Mutations in an antibody Fv facing acyl carrier protein

Target, acyl carrier protein from Bacteroidia (the sequence may be a single domain of it): MITLNEFVAKFASEFDETPVEKFTPSTVYKELDEWGSLTALSIISMIDEEFDKFLTGADLRSVSTIEELYGLIQTK
Starting antibody Fv, heavy chain (HC) and light chain (LC), each numbered sequentially along its own chain: VH: QVQLLESGGKLVKPGGSLRLSCAASGFTLSDYSMIWIRQAPGKGLEWISYISQRGTVAIYADSLMGRFTISRDNAKNSLYLQMNSLRTEDTAVYYCARNEPFVTPGGHLALPWAHWGQGTLVTVSS VL: DIVMTQSPLSLPVTPGEPASISCRSSQSVQFKKNVSFLEWYLQKPGQSPQLLIYLASNRASGVPDRFSGSGSGTDFTLKISRVEAEDAGVYYCMQNLKNPLTFGGGTKVEIK

This is the structural model for those sequences.
């Protein structure tokens, strides 16, 4: 499995307009200006591809930070 | 300036326990992920454990067999390594390290381990 | 685990001459095209490791331009164009792509 540092990099790569320096493990992703249904779907797809795990919108709403999302993935 | 200072290393008998500390100064620890790395005398570097900024993710080398616990107290600007059931093979200098965000000219984010403490020596011997 | 293999194990160098250190990973450490999570560290005698290179080819802050990294996927090289006395120490590569983080065995550079 990839590291949290790698996961942060993969997460950031799904965004087109957000500067990469806004992405750290403690970033509250739902507060990013670019966060929305398209980026949420991109994140779900990336997680399926990288971890072979299917997350839902409810899963994304259940946590706040990128590191919390990474931890949630590990439980699935 | 950015400084990390490990402490708590000493001589311990096999089967014993020891807690190492890593005190951060010149920066706010909660802004960074942290790792512990060790180096047995005359040997190379071995990663031990990782902890995320808020401590919600902790990852360990499988070789530790659940004997070590990484933790942080961001209010005290400190990182810890609790070591239990110590073995002679755990004899090493233990380092803490902080990541550093870098962005390449091509716009790629990296979080390499740019800052290391000076290390603290743990000796496990009868 | 991704095994990192360095060569040579020891590298005696005359001051002013170039040096080249190889690192090979048992699996690709490539994140995407032209981006590999491969780092180089120098541990000078009696000191803790210091970061030289990240993402295979990018110098960390304050690292002299005589140091350069190259390679992708599984094969990586660190070059020192003109070795100086202060460059003596043990060089380690490390992959930061997959858990567990793994280091190469080290290359000891000695100044003759």
């Amino acid at each position: 499995m990839i590291t949290l540092n790698e996961f942060v990099a993969k997460f950031a790569s799904e965004f087109d307009e957000t500067p990469v320096e806004k992405f750290t493990p403690s970033t509250v992703y739902k507060e990013l200006d670019e966060w929305g249904s398209l980026t949420a779907l991109s994140i779900i797809s990336m997680i399926d591809e990288e971890f072979d795990k299917f997350l839902t919108g409810a899963d994304l709403r259940s946590v706040s930070t990128i590191e919390e999302l990474y931890g949630l993935i590990q439980t699935k | 300036q950015v400084q990390l200072l490990e402490s708590g290393g000493k001589l311990v008998k096999p089967g014993g326990s020891l807690r190492l500390s890593c005190a951060a100064s010149g920066f706010t620890l909660s802004d960074y992920s942290m790792i512990w790395i060790r180096q047995a005398p005359g040997k190379g570097l071995e990663w031990i454990s990782y902890i995320s900024q808020r401590g919600t993710v902790a990852i360990y080398a499988d070789s530790l067999m659940g004997r070590f616990t990484i933790s942080r107290d961001n209010a005290k600007n400190s990182l810890y390594l609790q070591m239990n059931s110590l073995r002679t093979e755990d004899t090493a200098v233990y380092y803490c390290a902080r990541n550093e965000p870098f962005v390449t000219p091509g716009g790629h984010l990296a979080l390499p381990w740019a800052h290391w403490g000076q290390g603290t020596l743990v000796t496990v011997s009868s | 685990d991704i095994v990192m293999t360095q060569s040579p194990l020891s590298l005696p160098v005359t001051p002013g001459e170039p040096a080249s250190i190889s690192c090979r990973s048992s699996q690709s450490v490539q994140f995407k095209k032209n981006v590999s999570f491969l780092e180089w560290y120098l541990q000078k005698p009696g000191q803790s490791p210091q970061l030289l290179i990240y993402l295979a080819s990018n110098r960390a802050s304050g690292v002299p331009d005589r140091f350069s990294g190259s390679g992708s996927g599984t094969d990586f090289t660190l070059k020192i164009s003109r070795v100086e006395a202060e460059d003596a120490g043990v060089y380690y590569c490390m992959q930061n792509l997959k858990n567990p983080l793994t280091f190469g065995g080290g290359t000891k550079v000695e100044i003759k």

Everything said here about structure and binding is computed from modelled complexes of the two proteins; none of it has been measured.

Round 1. Q: Is HC Gln53Ile, in CDR-H2, likely to strengthen binding?
A: No, it probably weakens it a great deal, and the starting antibody stays the working design. HC Gln53 packs against target Pro25 and Ser26, and its side chain hydrogen-bonds to Ser26, including that residue's backbone. Its own backbone also hydrogen-bonds to target Glu67. With Ile53 the model finds no placement it can trust. A likely reason is that isoleucine, being purely hydrocarbon, cannot replace the side-chain hydrogen bonds to Ser26.

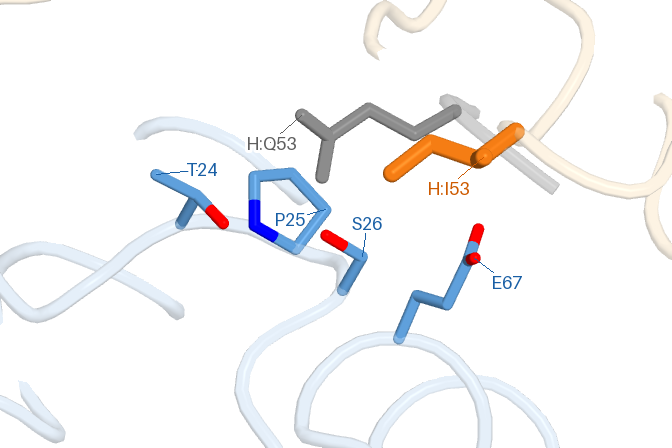
Close-up of HC Gln53Ile, laid onto the earlier design's pose, with the old side chain in gray, the new one in orange and target residues Thr24, Pro25, Ser26 and Glu67 in blue. Throughout, dashed lines are the polar contacts of just the one model drawn; the text follows the consensus of the predictions, so the two can differ.

Round 2. Q: In the computational model, does HC Val57Ile/LC Leu97Lys, one mutation in CDR-H2 and one in CDR-L3, tighten or loosen the complex with the target?
A: It tightens the complex, and the double mutant becomes the working design. HC Val57 packs only on target Tyr70, whereas Ile57 reaches Leu4 and Glu67 as well. LC Leu97 pairs backbone to backbone with target Thr3 and packs on Glu6. Lys97 keeps both contacts and adds a salt bridge to Glu6. Opposite charges meeting at Glu6 probably help, but the two mutations arrive together, so their shares cannot be separated.

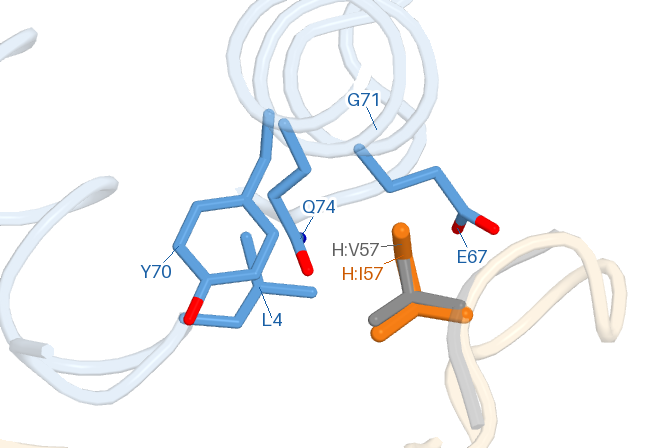
Close-up of HC Val57Ile, with target residues Leu4, Glu67, Tyr70, Gly71 and Gln74.

Round 3. Q: I'm sorry to bother you, but could you say whether HC Arg54Ser/Trp113Ser, in CDR-H2 and CDR-H3, is a favourable change for binding the target?
A: No, it is predicted to be unfavourable, so the working design is unchanged. HC Arg54 lies along target Glu67 and hydrogen-bonds to it through its backbone; Ser54 has no lasting contact. Trp113 only grazes target Asn5, and Ser113 does not touch the target steadily. Nearby, HC Tyr50 gains a hydrogen bond to Glu67, but Ser52 loses one, and Gln53 gives up its hold on Pro25 and its hydrogen bond to the Ser26 side chain. Losing a long, positively charged side chain beside an acidic residue may explain the decline, though the pair is not tested apart.

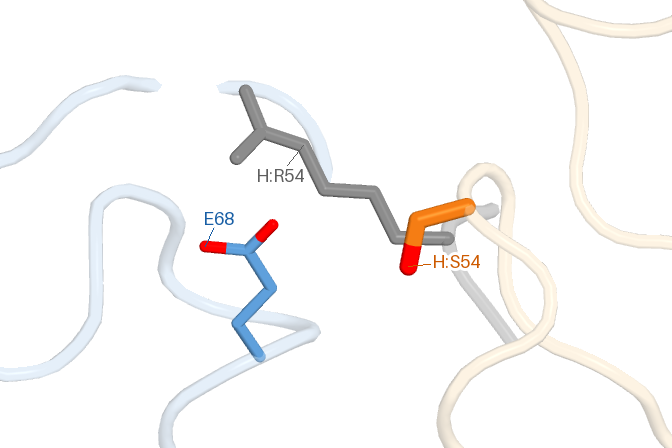
Close-up of HC Arg54Ser, with the old binder laid onto the new pose and target residue Glu68 shown.

Round 4. Q: Is HC Leu109Val, in CDR-H3, tolerated without loss of affinity?
A: No, affinity is predicted to be lost, and the working design stands. HC Leu109 packs on target Val20. Val109 sits near Val8, Ala9, Val20 and Phe23 but makes only slight contact with any of them. HC Leu111 gains packing on Pro25 and LC Asn96 gains packing on Asn5, while HC Arg54 no longer packs on Glu67. The mutation is tested alone, and the simplest inference is that valine is too short to fill this greasy patch.

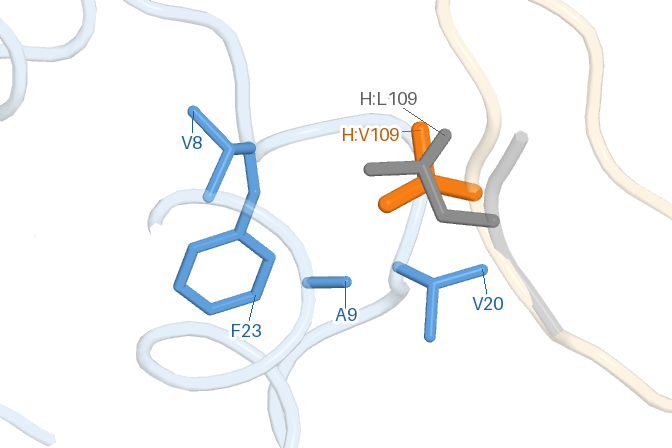
Close-up of HC Leu109Val, with target residues Val8, Ala9, Val20 and Phe23.

Round 5. Q: Is HC Tyr50Arg/LC Lys97Ser, in CDR-H2 and CDR-L3, likely to strengthen binding?
A: No, it probably weakens it severely; the working design does not change. HC Arg50 still packs on target Leu4, as Tyr50 does. LC Ser97 keeps the backbone pairing with Thr3 but exchanges the salt bridge to Glu6 for a hydrogen bond. Around them, HC Arg54 trades its contacts with Glu67 for a salt bridge to Glu68, and HC Thr56 loses its hydrogen bond to Glu67. Giving up the positive charge opposite Glu6 may contribute, but the contacts do not fully account for so large a drop, nor do they say which mutation matters more.

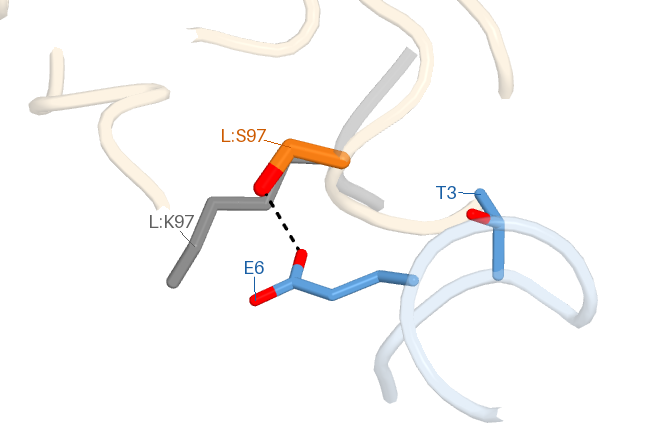
Close-up of LC Lys97Ser, with target residues Thr3 and Glu6.

Round 6. Q: In the computational model, does HC Leu111His, in CDR-H3, tighten or loosen the complex with the target?
A: It loosens the complex, so the working design is kept. HC Leu111 packs on target Asn5 and hydrogen-bonds to it through its backbone. His111 still packs there, but the backbone hydrogen bond is gone. As this is a single mutation, the loss can be laid to histidine, whose more polar ring is probably a poorer fit here than leucine's hydrocarbon side chain.

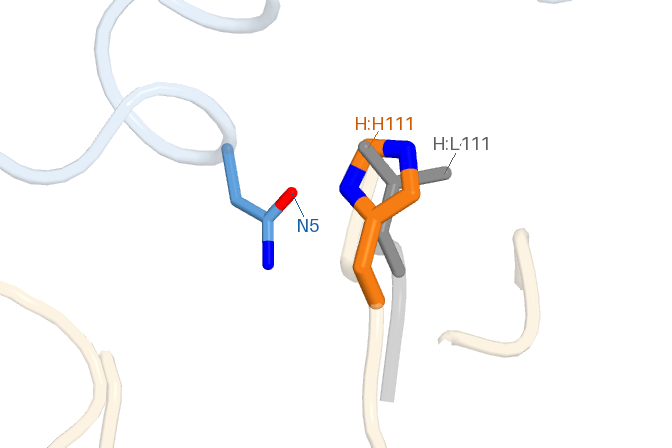
Close-up of HC Leu111His, with target residue Asn5.

Round 7. Q: I'm sorry to bother you, but could you say whether HC Tyr50Lys/Gly107Ala, in CDR-H2 and CDR-H3, is a favourable change for binding the target?
A: No, it is predicted to be strongly unfavourable, and nothing is carried forward. HC Tyr50 packs on target Leu4, while Gly107 merely skims Val20. For the double mutant the model offers no reliable arrangement, so there are no new contacts to compare. Lysine lacks tyrosine's aromatic ring, which may matter against Leu4, but the effect of Gly107Ala cannot be ruled out.

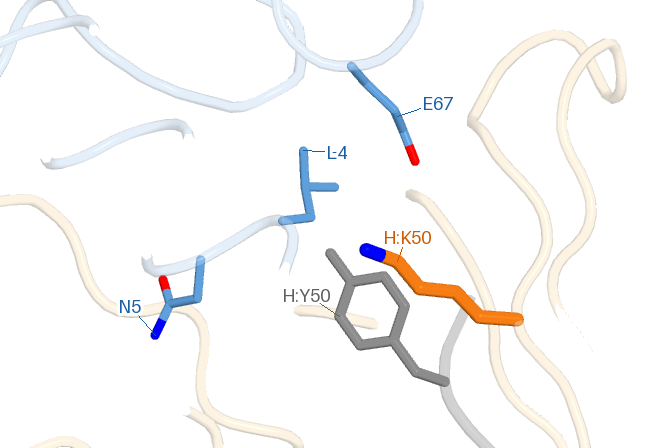
Close-up of HC Tyr50Lys, with target residues Leu4, Asn5 and Glu67.

Round 8. Q: Is HC Leu109Phe/Leu111Ala, both in CDR-H3, tolerated without loss of affinity?
A: No, a large loss of affinity is predicted, and the working design remains. HC Leu109 packs on target Val20, and Leu111 holds Asn5 by packing and by a backbone hydrogen bond. Once both are replaced, the model cannot settle the complex with confidence. One residue becomes bulkier and the other much smaller, so a mismatch in size is a fair inference, though which of the two does more harm is unknown.

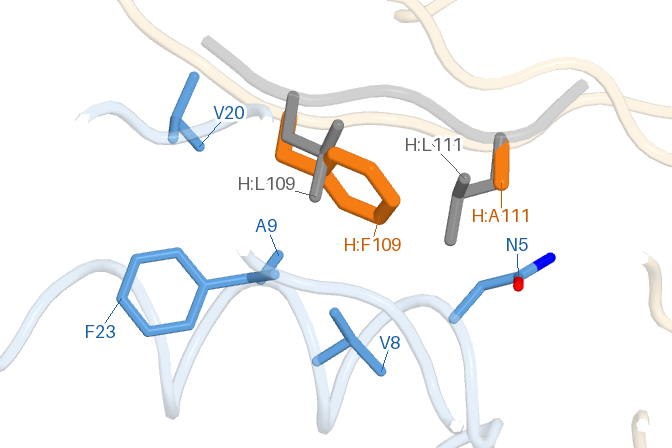
Close-up of HC Leu109Phe/Leu111Ala, with target residues Asn5, Val8, Ala9, Val20 and Phe23.

Round 9. Q: Is HC Gly55Ala/LC Phe31Ser, in CDR-H2 and CDR-L1, likely to strengthen binding?
A: No, it probably weakens it, and the working design is retained. HC residue 55 touches target Glu67 only lightly, as glycine or as alanine. LC Phe31 packs across Glu6, Ala9 and Lys10, whereas Ser31 scarcely meets Glu6 and Lys10. The neighbouring LC Lys32 gains a salt bridge to Glu49, which does not rescue the prediction. The loss of a broad aromatic surface is the likelier cause, although both mutations are present.

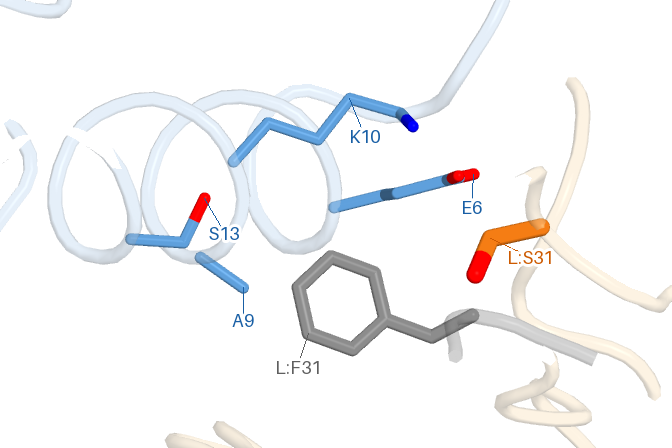
Close-up of LC Phe31Ser, with target residues Glu6, Ala9, Lys10 and Ser13.

Round 10. Q: In the computational model, does HC Asn99Met/Phe102Val, both in CDR-H3, tighten or loosen the complex with the target?
A: It tightens the complex, and this version becomes the working design. HC Asn99 has no steady target contact, but Met99 packs on Leu4. Position 102 has none before or after. HC Ser33 and Tyr50 both gain hydrogen bonds to Glu67, while Ser52 loses its own and Gln53 lets go of Pro25 and the backbone of Ser26. A flexible, greasy methionine against Leu4 is a reasonable explanation, but a contribution from Phe102Val remains possible.

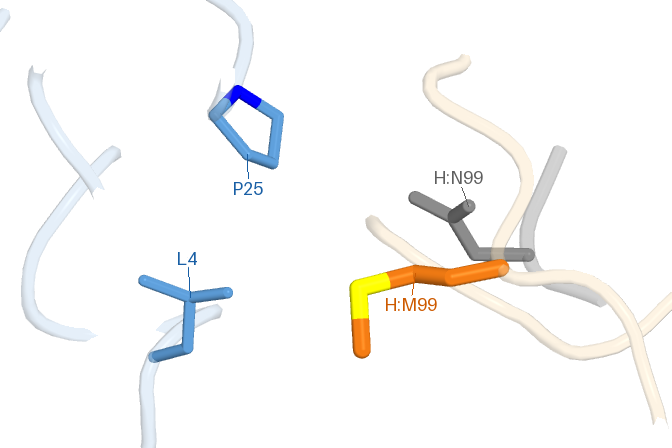
Close-up of HC Asn99Met, with the old binder laid onto the new pose and target residues Leu4 and Pro25 shown.

Round 11. Q: I'm sorry to bother you, but could you say whether HC Gln53Ile, the mutation of round 1 now made in the current working design, is a favourable change for binding the target?
A: It is predicted to be neutral, neither favourable nor harmful, and it is not carried forward. In this design HC Gln53 holds the target only through its backbone hydrogen bond to Glu67. Ile53 keeps that bond and adds packing on Ser26. With no side-chain hydrogen bond left to lose, the swap probably costs little, which fits the contrast with round 1.

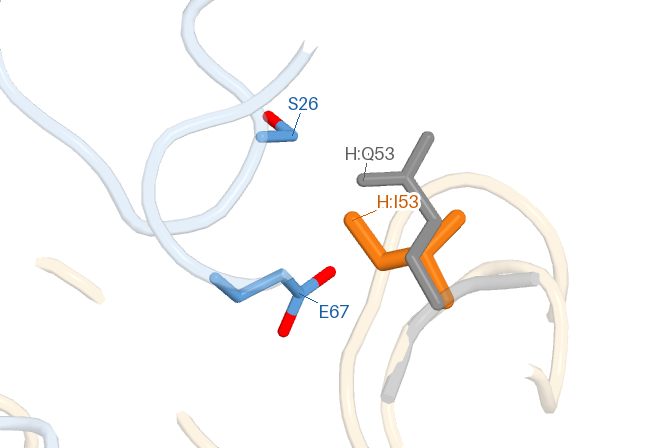
Close-up of HC Gln53Ile in the later design, with target residues Ser26 and Glu67.

Round 12. Q: Is HC Val103Pro/LC Asn96Leu, in CDR-H3 and CDR-L3, tolerated without loss of affinity?
A: No, affinity is predicted to fall sharply, so the working design stays. HC Val103 packs on target Val20 and Glu21; Pro103 has no steady contact. LC Leu96 keeps the backbone hydrogen bond to Thr3 and the packing on Asn5, but not the side-chain hydrogen bond that Asn96 makes to Thr3. HC Leu109 and Leu111 also shift, losing Val8 and Leu4 respectively. Lost packing at 103 and lost polarity at 96 could both contribute, and the round cannot rank them.

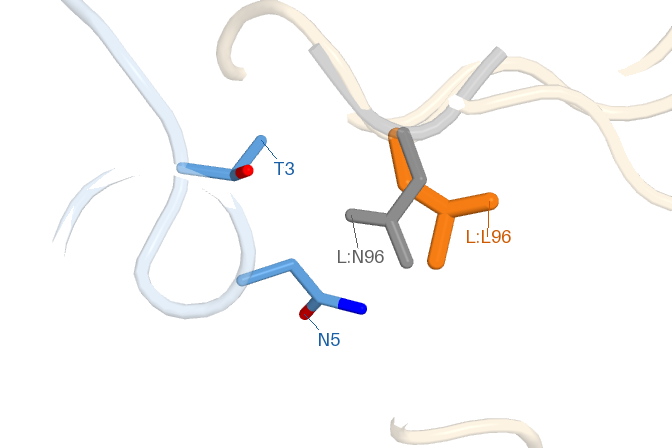
Close-up of LC Asn96Leu, with target residues Thr3 and Asn5.

Round 13. Q: Is HC Ser52Tyr/LC Lys98Ser, in CDR-H2 and CDR-L3, likely to strengthen binding?
A: No, it probably weakens it greatly, and neither mutation is kept. HC Ser52 packs on target Glu67, while the larger Tyr52 touches Leu4, Glu67 and Tyr70. LC Lys98 packs on Ile2; Ser98 instead hydrogen-bonds to the backbone of Met1. HC Tyr50 loses its hydrogen bond to Glu67. The added contacts do not explain the poor result. Crowding by the bulky tyrosine is possible, but remains a guess.

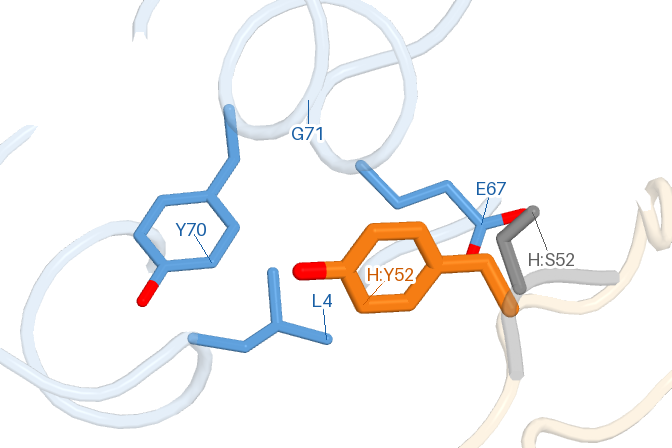
Close-up of HC Ser52Tyr, with target residues Leu4, Glu67, Tyr70 and Gly71.

Round 14. Q: In the computational model, does HC Tyr50Phe/Ile59Arg, both in CDR-H2, tighten or loosen the complex with the target?
A: It loosens the complex markedly, and the working design is untouched. HC Phe50 still packs on target Leu4 but lacks the hydroxyl group, and the hydrogen bond Tyr50 makes to Glu67 disappears. HC Ile59 packs on Tyr70; Arg59 leaves it for Gln74. Replacing a greasy side chain with a charged one beside Tyr70 is probably costly too, and the two effects cannot be told apart.

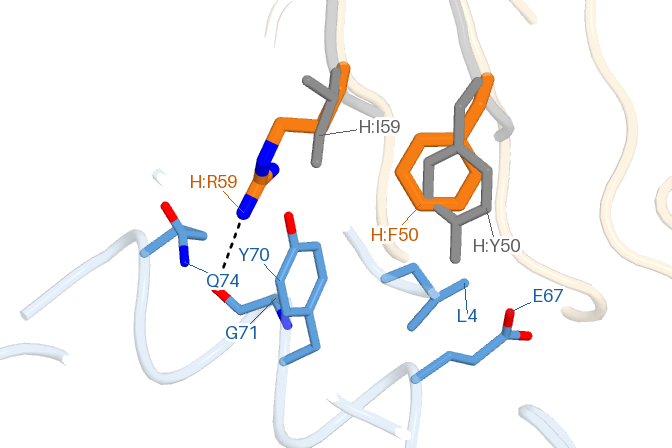
Close-up of HC Tyr50Phe/Ile59Arg, with target residues Leu4, Glu67, Tyr70, Gly71 and Gln74.

Round 15. Q: I'm sorry to bother you, but could you say whether HC Gly107Glu, in CDR-H3, is a favourable change for binding the target?
A: No, it is predicted to be unfavourable, and the working design keeps its glycine. HC Gly107 only brushes target Val20, whereas Glu107 packs on it, and HC Ile57 gains contact with Glu68. More contact does not mean better predicted binding here. Setting a negative charge against hydrophobic Val20 is a plausible reason.

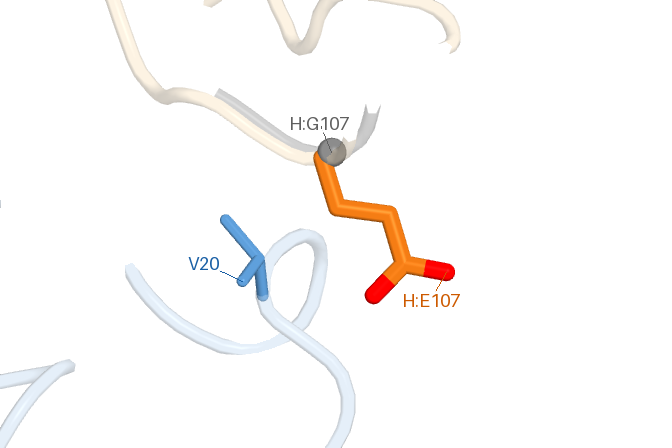
Close-up of HC Gly107Glu, with target residue Val20.

Round 16. Q: Is HC Pro101His, in CDR-H3, tolerated without loss of affinity?
A: Yes, and predicted affinity even improves, so His101 enters the working design. HC Pro101 packs on target Thr24. His101 keeps that contact, adds packing on Glu21 and hydrogen-bonds through its side chain to the backbone of Phe23. The mutation stands alone, so the gain belongs to it, probably because histidine offers polar groups that proline's side chain lacks.

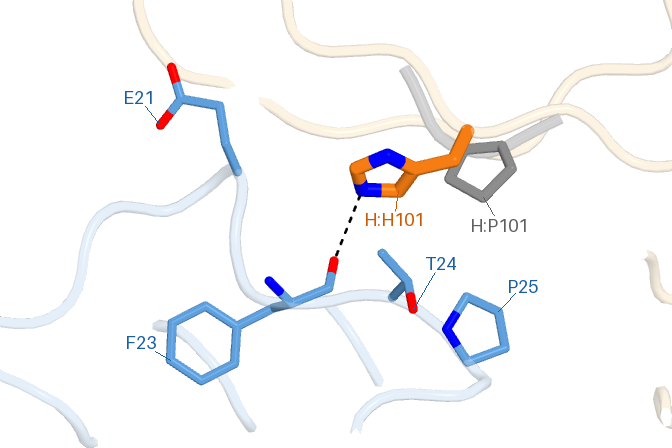
Close-up of HC Pro101His, with target residues Glu21, Phe23, Thr24 and Pro25.

The best design overall is the one reached in round 16. It carries HC Val57Ile, Asn99Met, Pro101His and Phe102Val with LC Leu97Lys, and is predicted to bind far better than the starting antibody.

Final antibody Fv, HC and LC: VH: QVQLLESGGKLVKPGGSLRLSCAASGFTLSDYSMIWIRQAPGKGLEWISYISQRGTIAIYADSLMGRFTISRDNAKNSLYLQMNSLRTEDTAVYYCARMEHVVTPGGHLALPWAHWGQGTLVTVSS VL: DIVMTQSPLSLPVTPGEPASISCRSSQSVQFKKNVSFLEWYLQKPGQSPQLLIYLASNRASGVPDRFSGSGSGTDFTLKISRVEAEDAGVYYCMQNKKNPLTFGGGTKVEIK

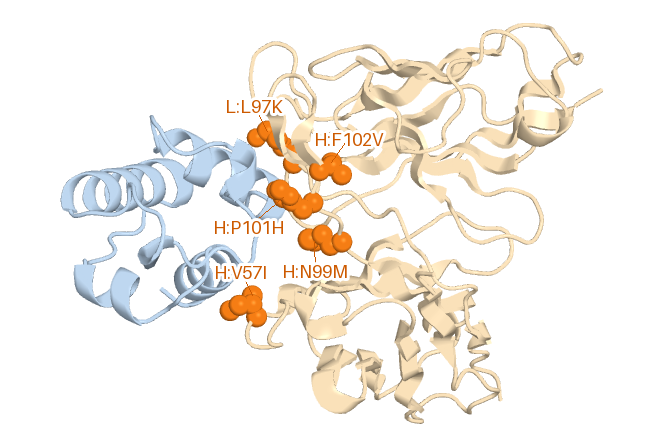
The whole final complex, with the target in pale blue, the binder in pale orange and the side chains that differ from the start as orange spheres.

Q: What does this target want from a binder?
A: The predictions favor a greasy CDR-H3 that fits closely. Leucine is preferred at HC 109, facing Val8, Ala9 and Val20, and at HC 111, by Leu4, Asn5 and Pro25; valine at 109 and histidine at 111 each do worse alone. His101 is the clearest gain, while Gly107 is best not changed to glutamate. Met99 on Leu4 and Val103 on Val20 and Glu21 look useful, though both were tested only in pairs.

In CDR-H2, the predictions favor tyrosine at HC 50, which can pack on Leu4 and hydrogen-bond to Glu67. Arginine, lysine and phenylalanine all fare far worse there, always with a second mutation present. Arg54 suits the acidic Glu67 and Glu68, and isoleucine suits positions 57 and 59 near Tyr70, with the same caution about pairs. A small serine at 52 seems safer than tyrosine. Position 53 depends on its surroundings: isoleucine is harmful in one design and neutral in another.

On the light chain, the predictions favor an aromatic residue at 31 across Glu6, Ala9 and Lys10, a polar asparagine at 96 by Thr3, and a positive charge at 97 opposite Glu6. Each of these also rests on paired mutations. Above all, avoid trimming or adding polarity to the greasy CDR-H3 contacts, and do not judge a mutation by its number of contacts alone.